Mutating a minibinder against an archaeal PadR regulator

An arginine projects from a helix of our target, an archaeal PadR family transcriptional regulator, offering a binder both a charged tip and a long stem to lie against. Two tyrosines and another arginine follow along the same helix. Our minibinder has 71 residues. Structures and binding effects alike come from a model's in silico assessment, not from measurement.

Target sequence: MPRGRKPYSIVRKRIIDILFLLGKAYGYEVYKIYNHVFPKVSQRLIYYHLRKGAALGEIKINKITKESGNFSWGDSAEKIYYEIGENANPRINLCVKKYLKKIGRL

Starting binder: GEEEERRLNRLLDRAIFAAAIARSEEEYREAVDEALAVVAKGPSAFSEEDLEMLAELKENPDIHPEYFRQQ

In silico complex, binder last:
């Protein structure tokens, strides 16, 4: 079955759990945390699910700047923040919480 | 080879990022077209999940950034 027929994504669920514990984060931060805690995924898959979550109201995008839009990843100074949206169903993911405490983000 | 695969993967990463932050339908469409062009250059460099992602981006334009314009 094509994966595009599934409304649920474990990757997006995990992203939402990360954002829930952080409050807000840059996409690159989500990518780095994800790949430390969970089986690795590509950077582009993270950004795809951030955008899809925003379209579904599960994720909220706070700022976008056109000047940085077509270039390197990880430029947090160009200030695209993500946070959970009203349609999110987050939970406290204990593996994420443990890692965030380890690195001082909680 | 492996160097070409890495290059194609970086190009796809750039295109998907551009789609993710597009502020107009034109910018979104250009980014998705670029992503499809990159995959066409070397489809074996990409996963089944990549291909499913691109198919969804192409078929579901209402995912793109109309909500940015309204806000």
């Amino acid at each position: 079955m094509p994966r595009g027929r599934k409304p649920y994504s474990i990757v997006r669920k995990r992203i939402i759990d990360i954002l829930f514990l952080l409050g807000k984060a840059y996409g690159y931060e989500v990518y780095k945390i994800y790949n430390h805690v969970f089986p690795k995924v590509s950077q582009r898959l993270i950004y795809y699910h951030l955008r899809k979550g925003a379209a579904l109201g599960e994720i909220k995008i706070n700022k976008i700047t056109k000047e940085s839009g077509n270039f390197s990843w990880g430029d947090s100074a160009e200030k695209i923040y993500y946070e959970i949206g009203e349609n999110a169903n987050p939970r406290i993911n204990l593996c994420v919480k443990k890692y965030l405490k380890k690195i001082g983000r909680l | 080879g492996e160097e070409e695969e890495r290059r194609l993967n970086r190009l796809l990463d750039r295109a998907i990022f551009a789609a993710a932050i597009a502020r107009s339908e034109e910018e979104y469409r250009e980014a998705v077209d670029e992503a499809l062009a990159v995959v066409a250059k070397g489809p074996s460099a990409f996963s089944e999940e990549d291909l499913e992602m691109l198919a969804e981006l192409k078929e579901n334009p209402d995912i793109h950034p109309e909500y940015f314009r309204q806000q």

The binder's first helix faces target Arg44 and Tyr47, its third helix faces Leu45, Tyr48 and Lys52, and a loop beyond that passes target Arg51. Every mutation is in the binder, and each mutant is compared with the parent sequence, the best design up to that point.

What does N9Q, one extra methylene in the first helix, do? It is predicted to be strongly deleterious. Asn9 hydrogen-bonds to target Arg44 through both side chain and backbone, while the mutant cannot be docked with confidence. Since the amide survives, its reach may be what matters.

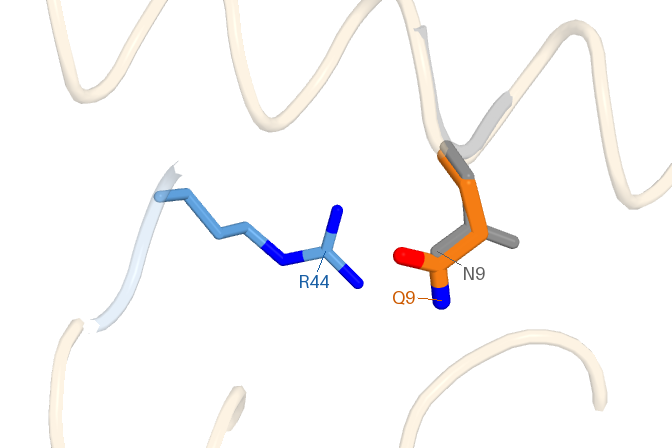
N9Q beside Arg44, overlaid on the parent pose, with the old side chain gray, the new one orange and target residues blue. Throughout, dashed lines are the polar contacts of just the one model drawn; the text follows the consensus of the predictions, so the two can differ.

How about A19E/M53K, with new charges in the first and third helices? The pair is far inferior by the score. In the parent, Ala19's backbone bonds to target Arg51, and Met53 rests against target Arg44 and Tyr48. No reliable complex emerges, and either mutation could be responsible.

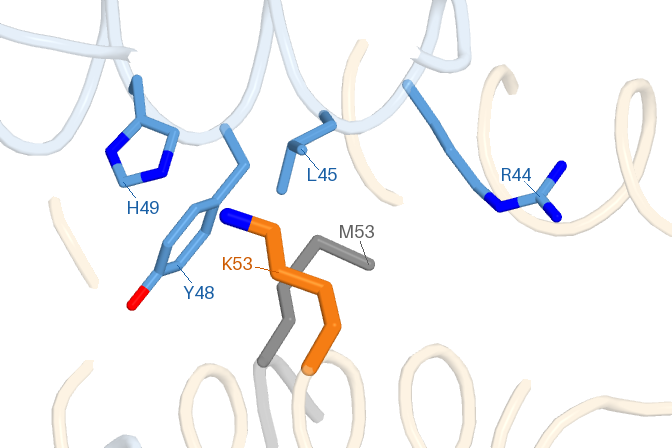
M53K on the parent pose, near target Arg44, Leu45 and Tyr48.

And M53K alone? The calculation heavily disfavors it, again without a dependable pose, so this mutation suffices to do the damage. Lysine probably suits the spot poorly because it puts a positive charge beside target Arg44, where methionine offered a neutral surface.

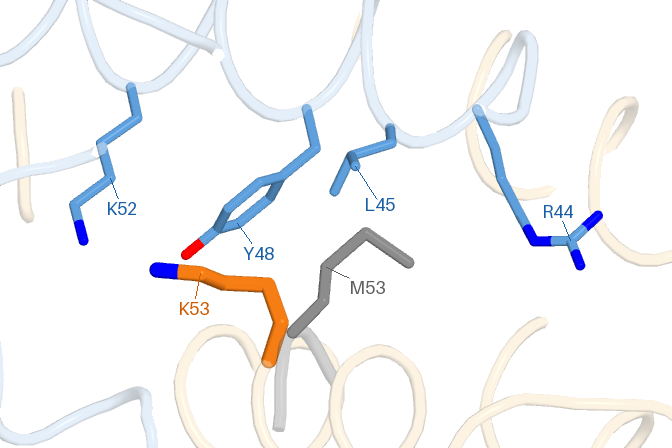
M53K overlaid among target Arg44, Leu45, Tyr48 and Lys52.

What if the first helix takes on aromatic rings, in N9F/L12W? The predicted effect is severely deleterious. Asn9 and Leu12 both meet target Arg44 in the parent, but the mutant's placement is uncertain. Phenylalanine cannot make the amide's hydrogen bond, and tryptophan may crowd the arginine.

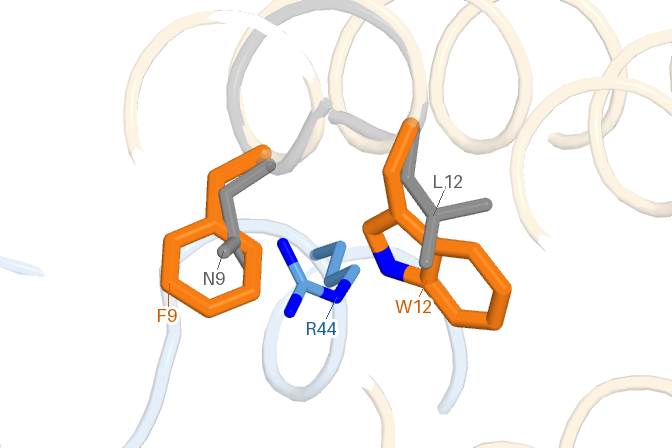
N9F/L12W on the parent pose, next to target Arg44.

Where does F17Y/M53N, spanning the first and third helices, land? It is inferior by a wide margin in the score. Phe17 lay against target Tyr47, and the model now finds no trustworthy arrangement. Losing methionine's nonpolar reach would fit the M53K result, though the added hydroxyl could also contribute.

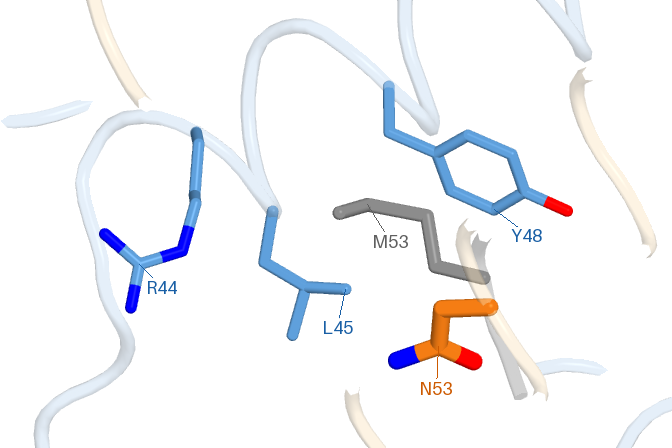
M53N overlaid near target Arg44, Leu45 and Tyr48.

What happens with F17I? The calculation strongly favors it. Phenylalanine touched target Tyr47; isoleucine keeps that contact and adds target Gln43 as the binder shifts. A compact, branched side chain seems to let the helix settle more snugly. F17I enters the parent sequence.

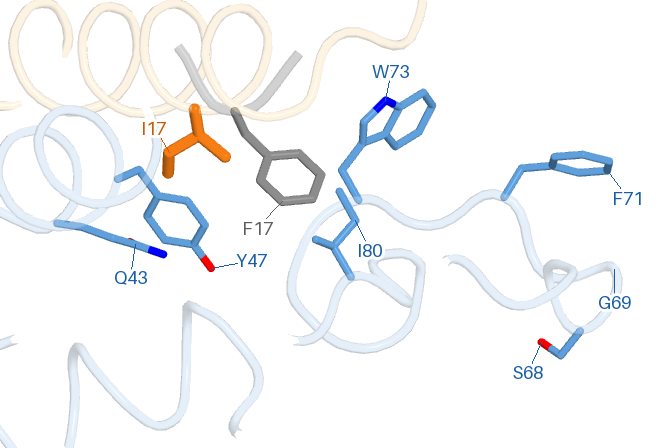
F17I with target Gln43, Tyr47, Ile80 and neighboring residues.

Now what of D13Y/D50S, replacing aspartates in the first and third helices? This mutant is far inferior by the score. Both aspartates form salt bridges with target Arg44, and Asp13 also bonds to its backbone. Without them no convincing pose appears, plausibly because the arginine's charge goes unanswered.

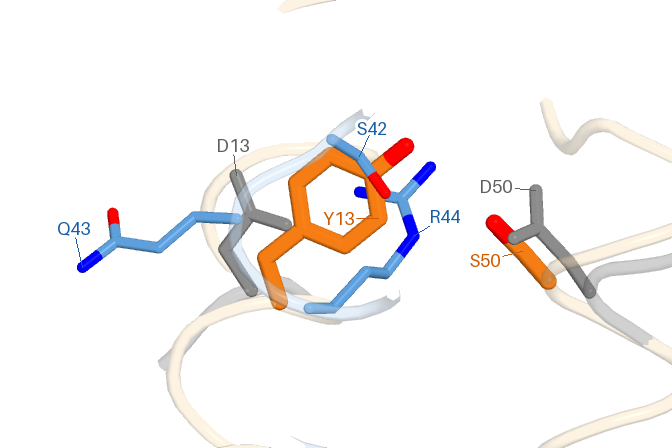
D13Y/D50S on the parent pose, by target Ser42, Gln43 and Arg44.

How does I17W compare? A large deleterious effect is predicted. Tryptophan retains target Tyr47 and reaches Ala77 and Ile80, but gives up Gln43. The binder shifts, Asp13 loses its bond to the target Arg44 backbone, and Ala20 leaves target Tyr47. The big ring apparently gains its contacts at its neighbors' expense.

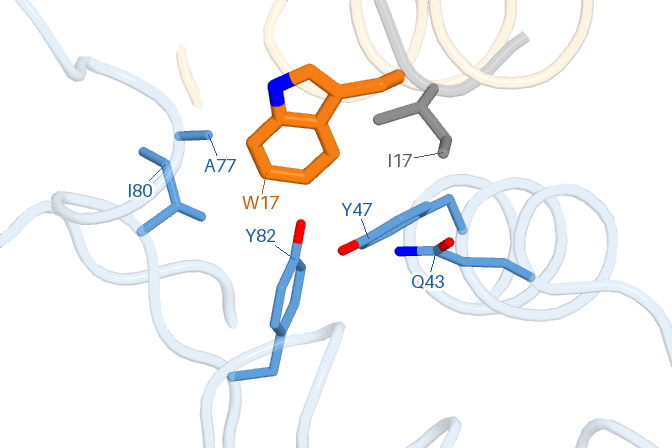
I17W with target Gln43, Tyr47, Ala77 and Ile80.

What about I16Y/I63D, in the first helix and the later loop? It is sharply disfavored by the calculation. Tyr16 adds target Tyr48 to the Arg44 contact that isoleucine made, but Asp63 only grazes target Lys52, whereas Ile63 lay against Arg51. In the shifted complex, Asp13 loosens its hold on target Arg44 and Ile17 leaves Gln43. Added bulk, lost nonpolar surface or both may be at fault.

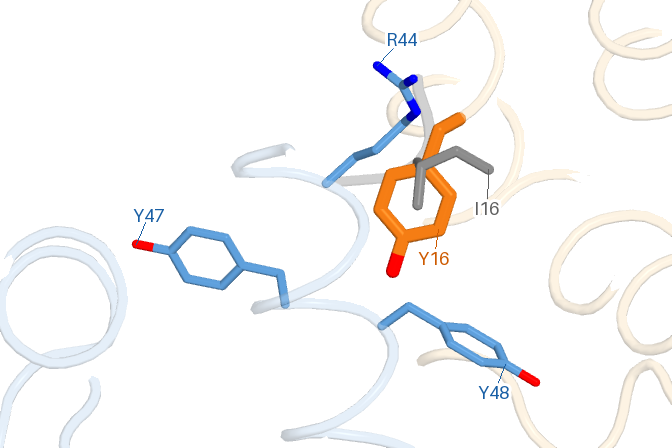
I16Y beside target Arg44, Tyr47 and Tyr48.

Suppose the third helix is trimmed with E56N/L57V? The result is inferior by the score. Glu56 hydrogen-bonded to target Tyr48 and paired with Lys52; neutral Asn56 merely brushes Tyr48. Val57 keeps Tyr48 but lacks leucine's contact with target Arg51. New contacts, Asp62 with target Lys52 and Tyr67 with Arg51, apparently fail to compensate.

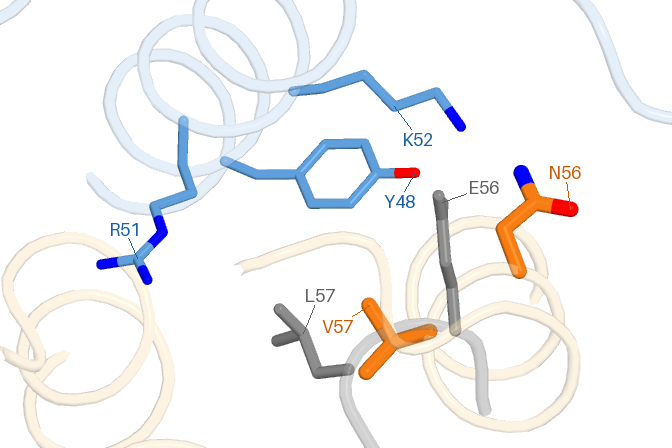
E56N/L57V facing target Tyr48, Arg51 and Lys52.

How do two conservative changes, I17L/Y28F, fare? Together they are predicted to be highly deleterious. In the second helix, Phe28 meets target Arg51 as tyrosine did. Leu17 keeps target Tyr47 but misses Gln43, and Asp13's bond to the Arg44 backbone goes, although Ile63 gains target Lys52 and Ala55. The resemblance to I17W suggests that shape matters at 17, but Y28F may share the blame.

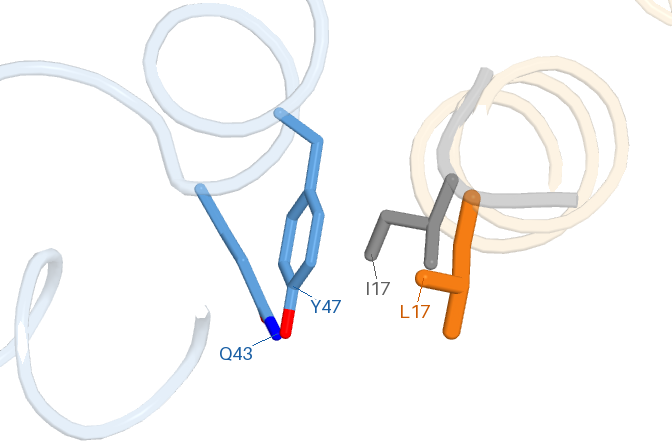
I17L near target Gln43 and Tyr47.

What follows from two new aspartates, I17D/E56D? The score marks this mutant as greatly inferior. The binder docks differently: Asp17 trades target Gln43 and Tyr47 for Val41, Ser42 and Leu45, hydrogen-bonding to the serine. Asp56 still bonds to target Tyr48 and Lys52, so the charge at formerly nonpolar 17 is the likelier cause.

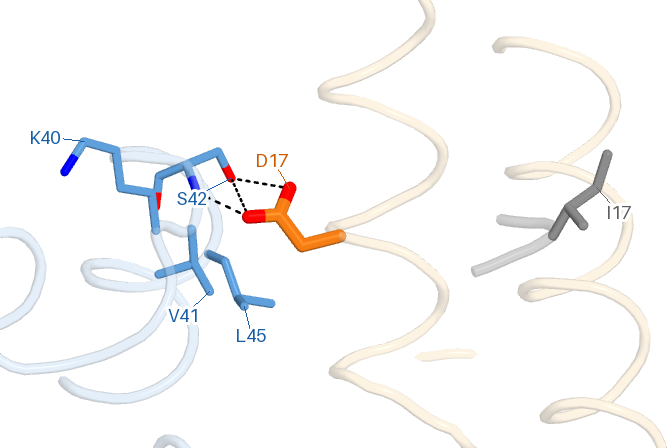
I17D near target Val41, Ser42 and Leu45, with the old binder laid onto the new pose.

And A20Q/F46E, in the first helix and a loop? The calculation disfavors it strongly. Ala20 sat against target Tyr47, while Phe46 hardly reached target Arg44. The mutant's docking is unreliable; perhaps glutamine lacks room, or the binder's own fold misses the phenylalanine.

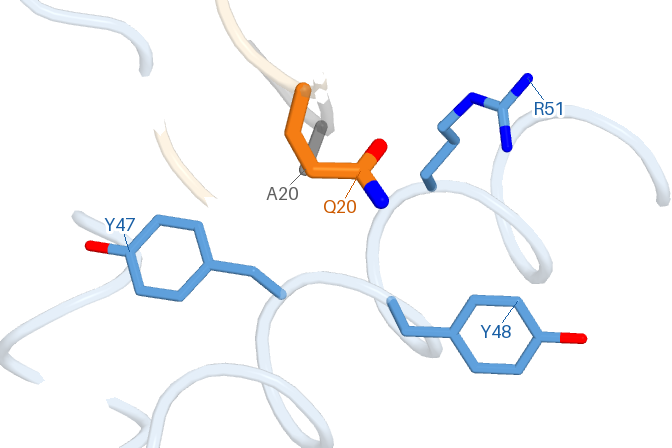
A20Q with target Tyr47, Tyr48 and Arg51.

What would you expect of R23K/D50W? It is much inferior by the score. Arg23, in a loop, had no consistent target partner, whereas Asp50 formed a salt bridge with target Arg44. The model cannot place this mutant securely, and swapping that acid for a bulky ring is the more plausible reason.

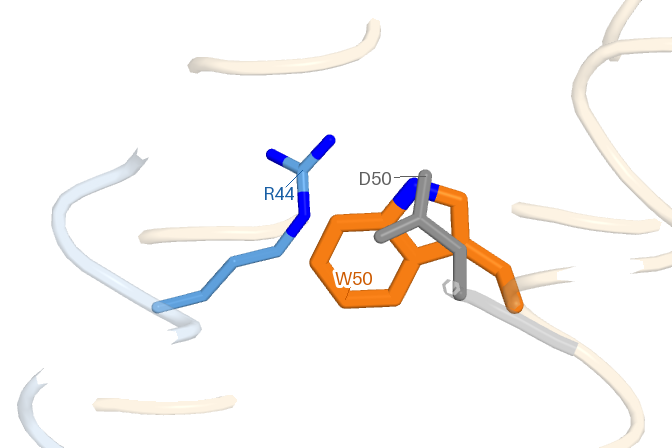
D50W on the parent pose, beside target Arg44.

Does I16L/E66A make a difference? It is predicted to be very deleterious. Leu16 meets target Arg44 as isoleucine did, Ala66 skims target Ile61 where the loop glutamate had no stable partner, and Ile63 gains target Lys52. These contacts do not explain the drop.

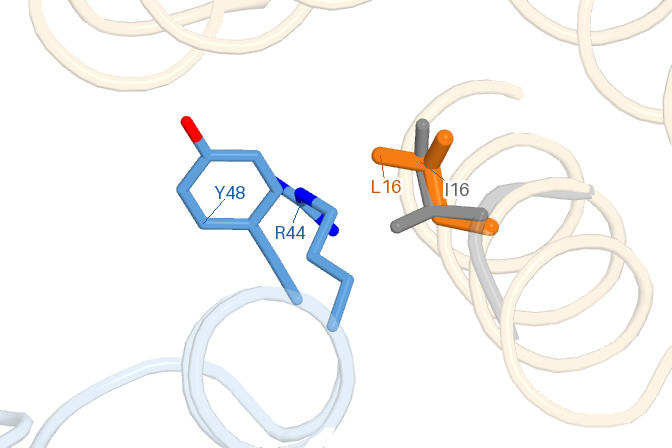
I16L next to target Arg44 and Tyr48.

How does L12Y/E49L, in the first and third helices, turn out? By the score it is far inferior. Position 12 still touches target Arg44, and 49 still touches Leu45. The contacts leave this unexplained, though losing an acid near a basic surface might matter.

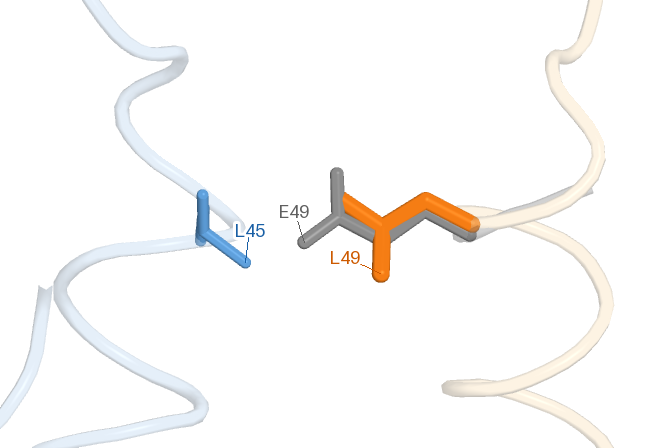
E49L beside target Leu45.

What about E56D/H64R, in the third helix and following loop? The calculation favors it. Asp56 preserves glutamate's packing and hydrogen bond with target Tyr48 and its salt bridge with Lys52. Arg64 scarcely meets target Arg51, which histidine lay against. The contacts reveal no clear source of the gain, but E56D evidently need not be harmful. Both mutations join the parent sequence.

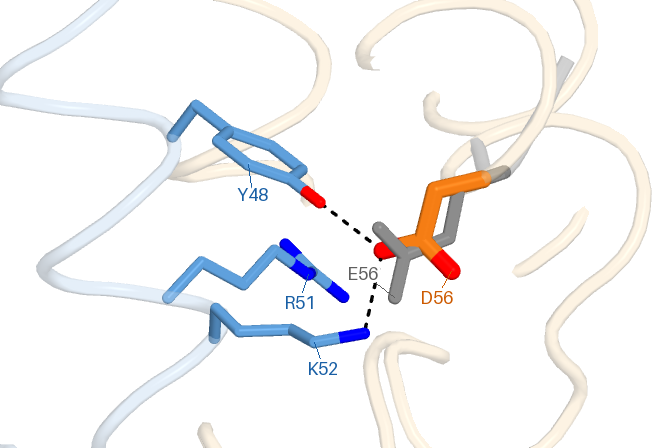
E56D with target Tyr48, Arg51 and Lys52.

What does I21V/E49Q bring? It is predicted to be about neutral. Val21, ending the first helix, keeps the contact with target Ile80, and Gln49 keeps Leu45, though Ile63 loses its hold on target Arg51. In this pairing, the charge at 49 appears dispensable. The parent sequence stays.

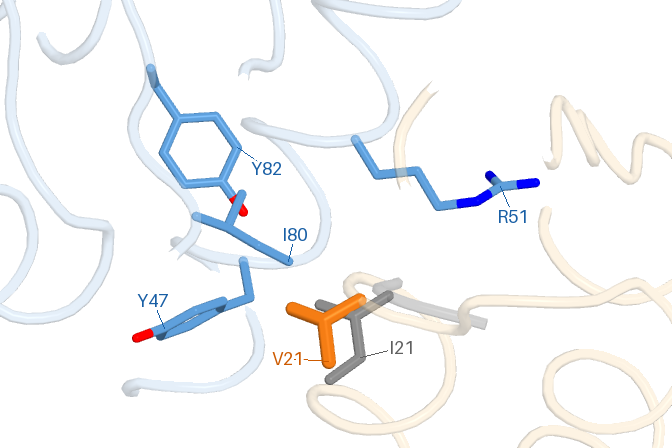
I21V near target Tyr47, Arg51, Ile80 and Tyr82.

And how does E2P/I63M fare? It is superior by the score. Position 2, at the start of the first helix, has no lasting target contact either way. Met63 keeps isoleucine's contacts with target Arg51 and Lys52, including the backbone bond to Arg51, and also reaches Tyr48. That flexible reach may explain the gain, although proline's share is unknown. Both mutations are kept.

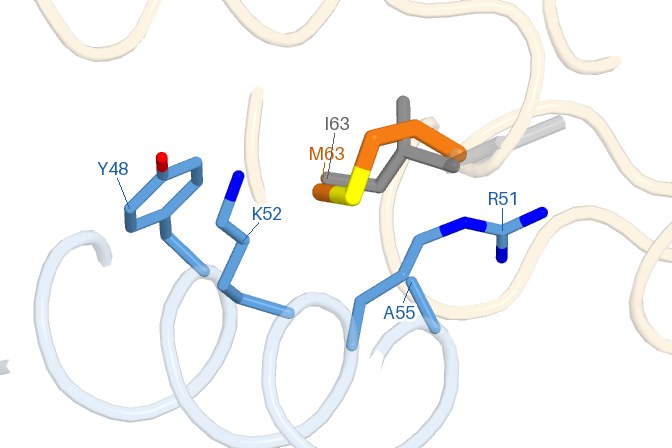
I63M among target Tyr48, Arg51, Lys52 and Ala55.

The best design therefore carries E2P/F17I/E56D/I63M/H64R. It is far superior to the start by the score, and its interface is predicted with confidence.

Final binder: GPEEERRLNRLLDRAIIAAAIARSEEEYREAVDEALAVVAKGPSAFSEEDLEMLADLKENPDMRPEYFRQQ

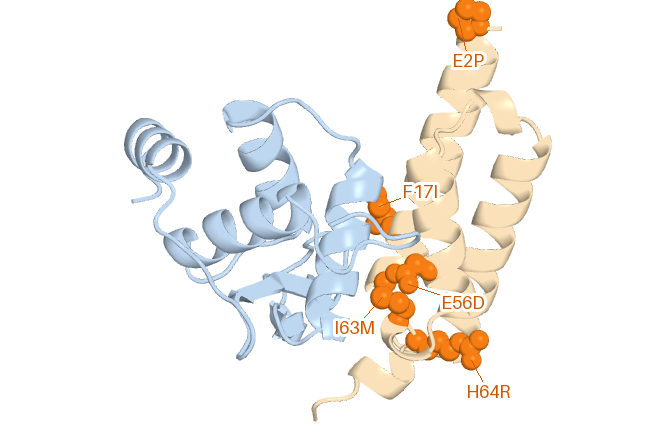
The final complex, with the target pale blue, the binder pale orange and side chains changed from the start as orange spheres.

So what does this target want? The predictions favor surrounding target Arg44 with acids at binder positions 13 and 50, a short amide at 9, and nonpolar Leu12, Ile16 and Met53. Against target Gln43 and Tyr47, they favor isoleucine at 17, the only gain traced to a single mutation, with small Ala20 nearby. Target Tyr48 and Lys52 suit an acid at 56, flanked by nonpolar Leu57 and Met63. Target Arg51 is held by backbone hydrogen bonds from binder residues 19, 20, 22 and 63, with Tyr28 and Phe68 alongside.

The predictions argue against lengthening Asn9, putting lysine at 53, or placing a large ring at 17. Less certainly, since these changes came in pairs, they disfavor removing the acids at 13, 50 and 56, charging 17 or 63, and enlarging 12, 16 or 20. Even a swap that preserves every contact can be costly in the model.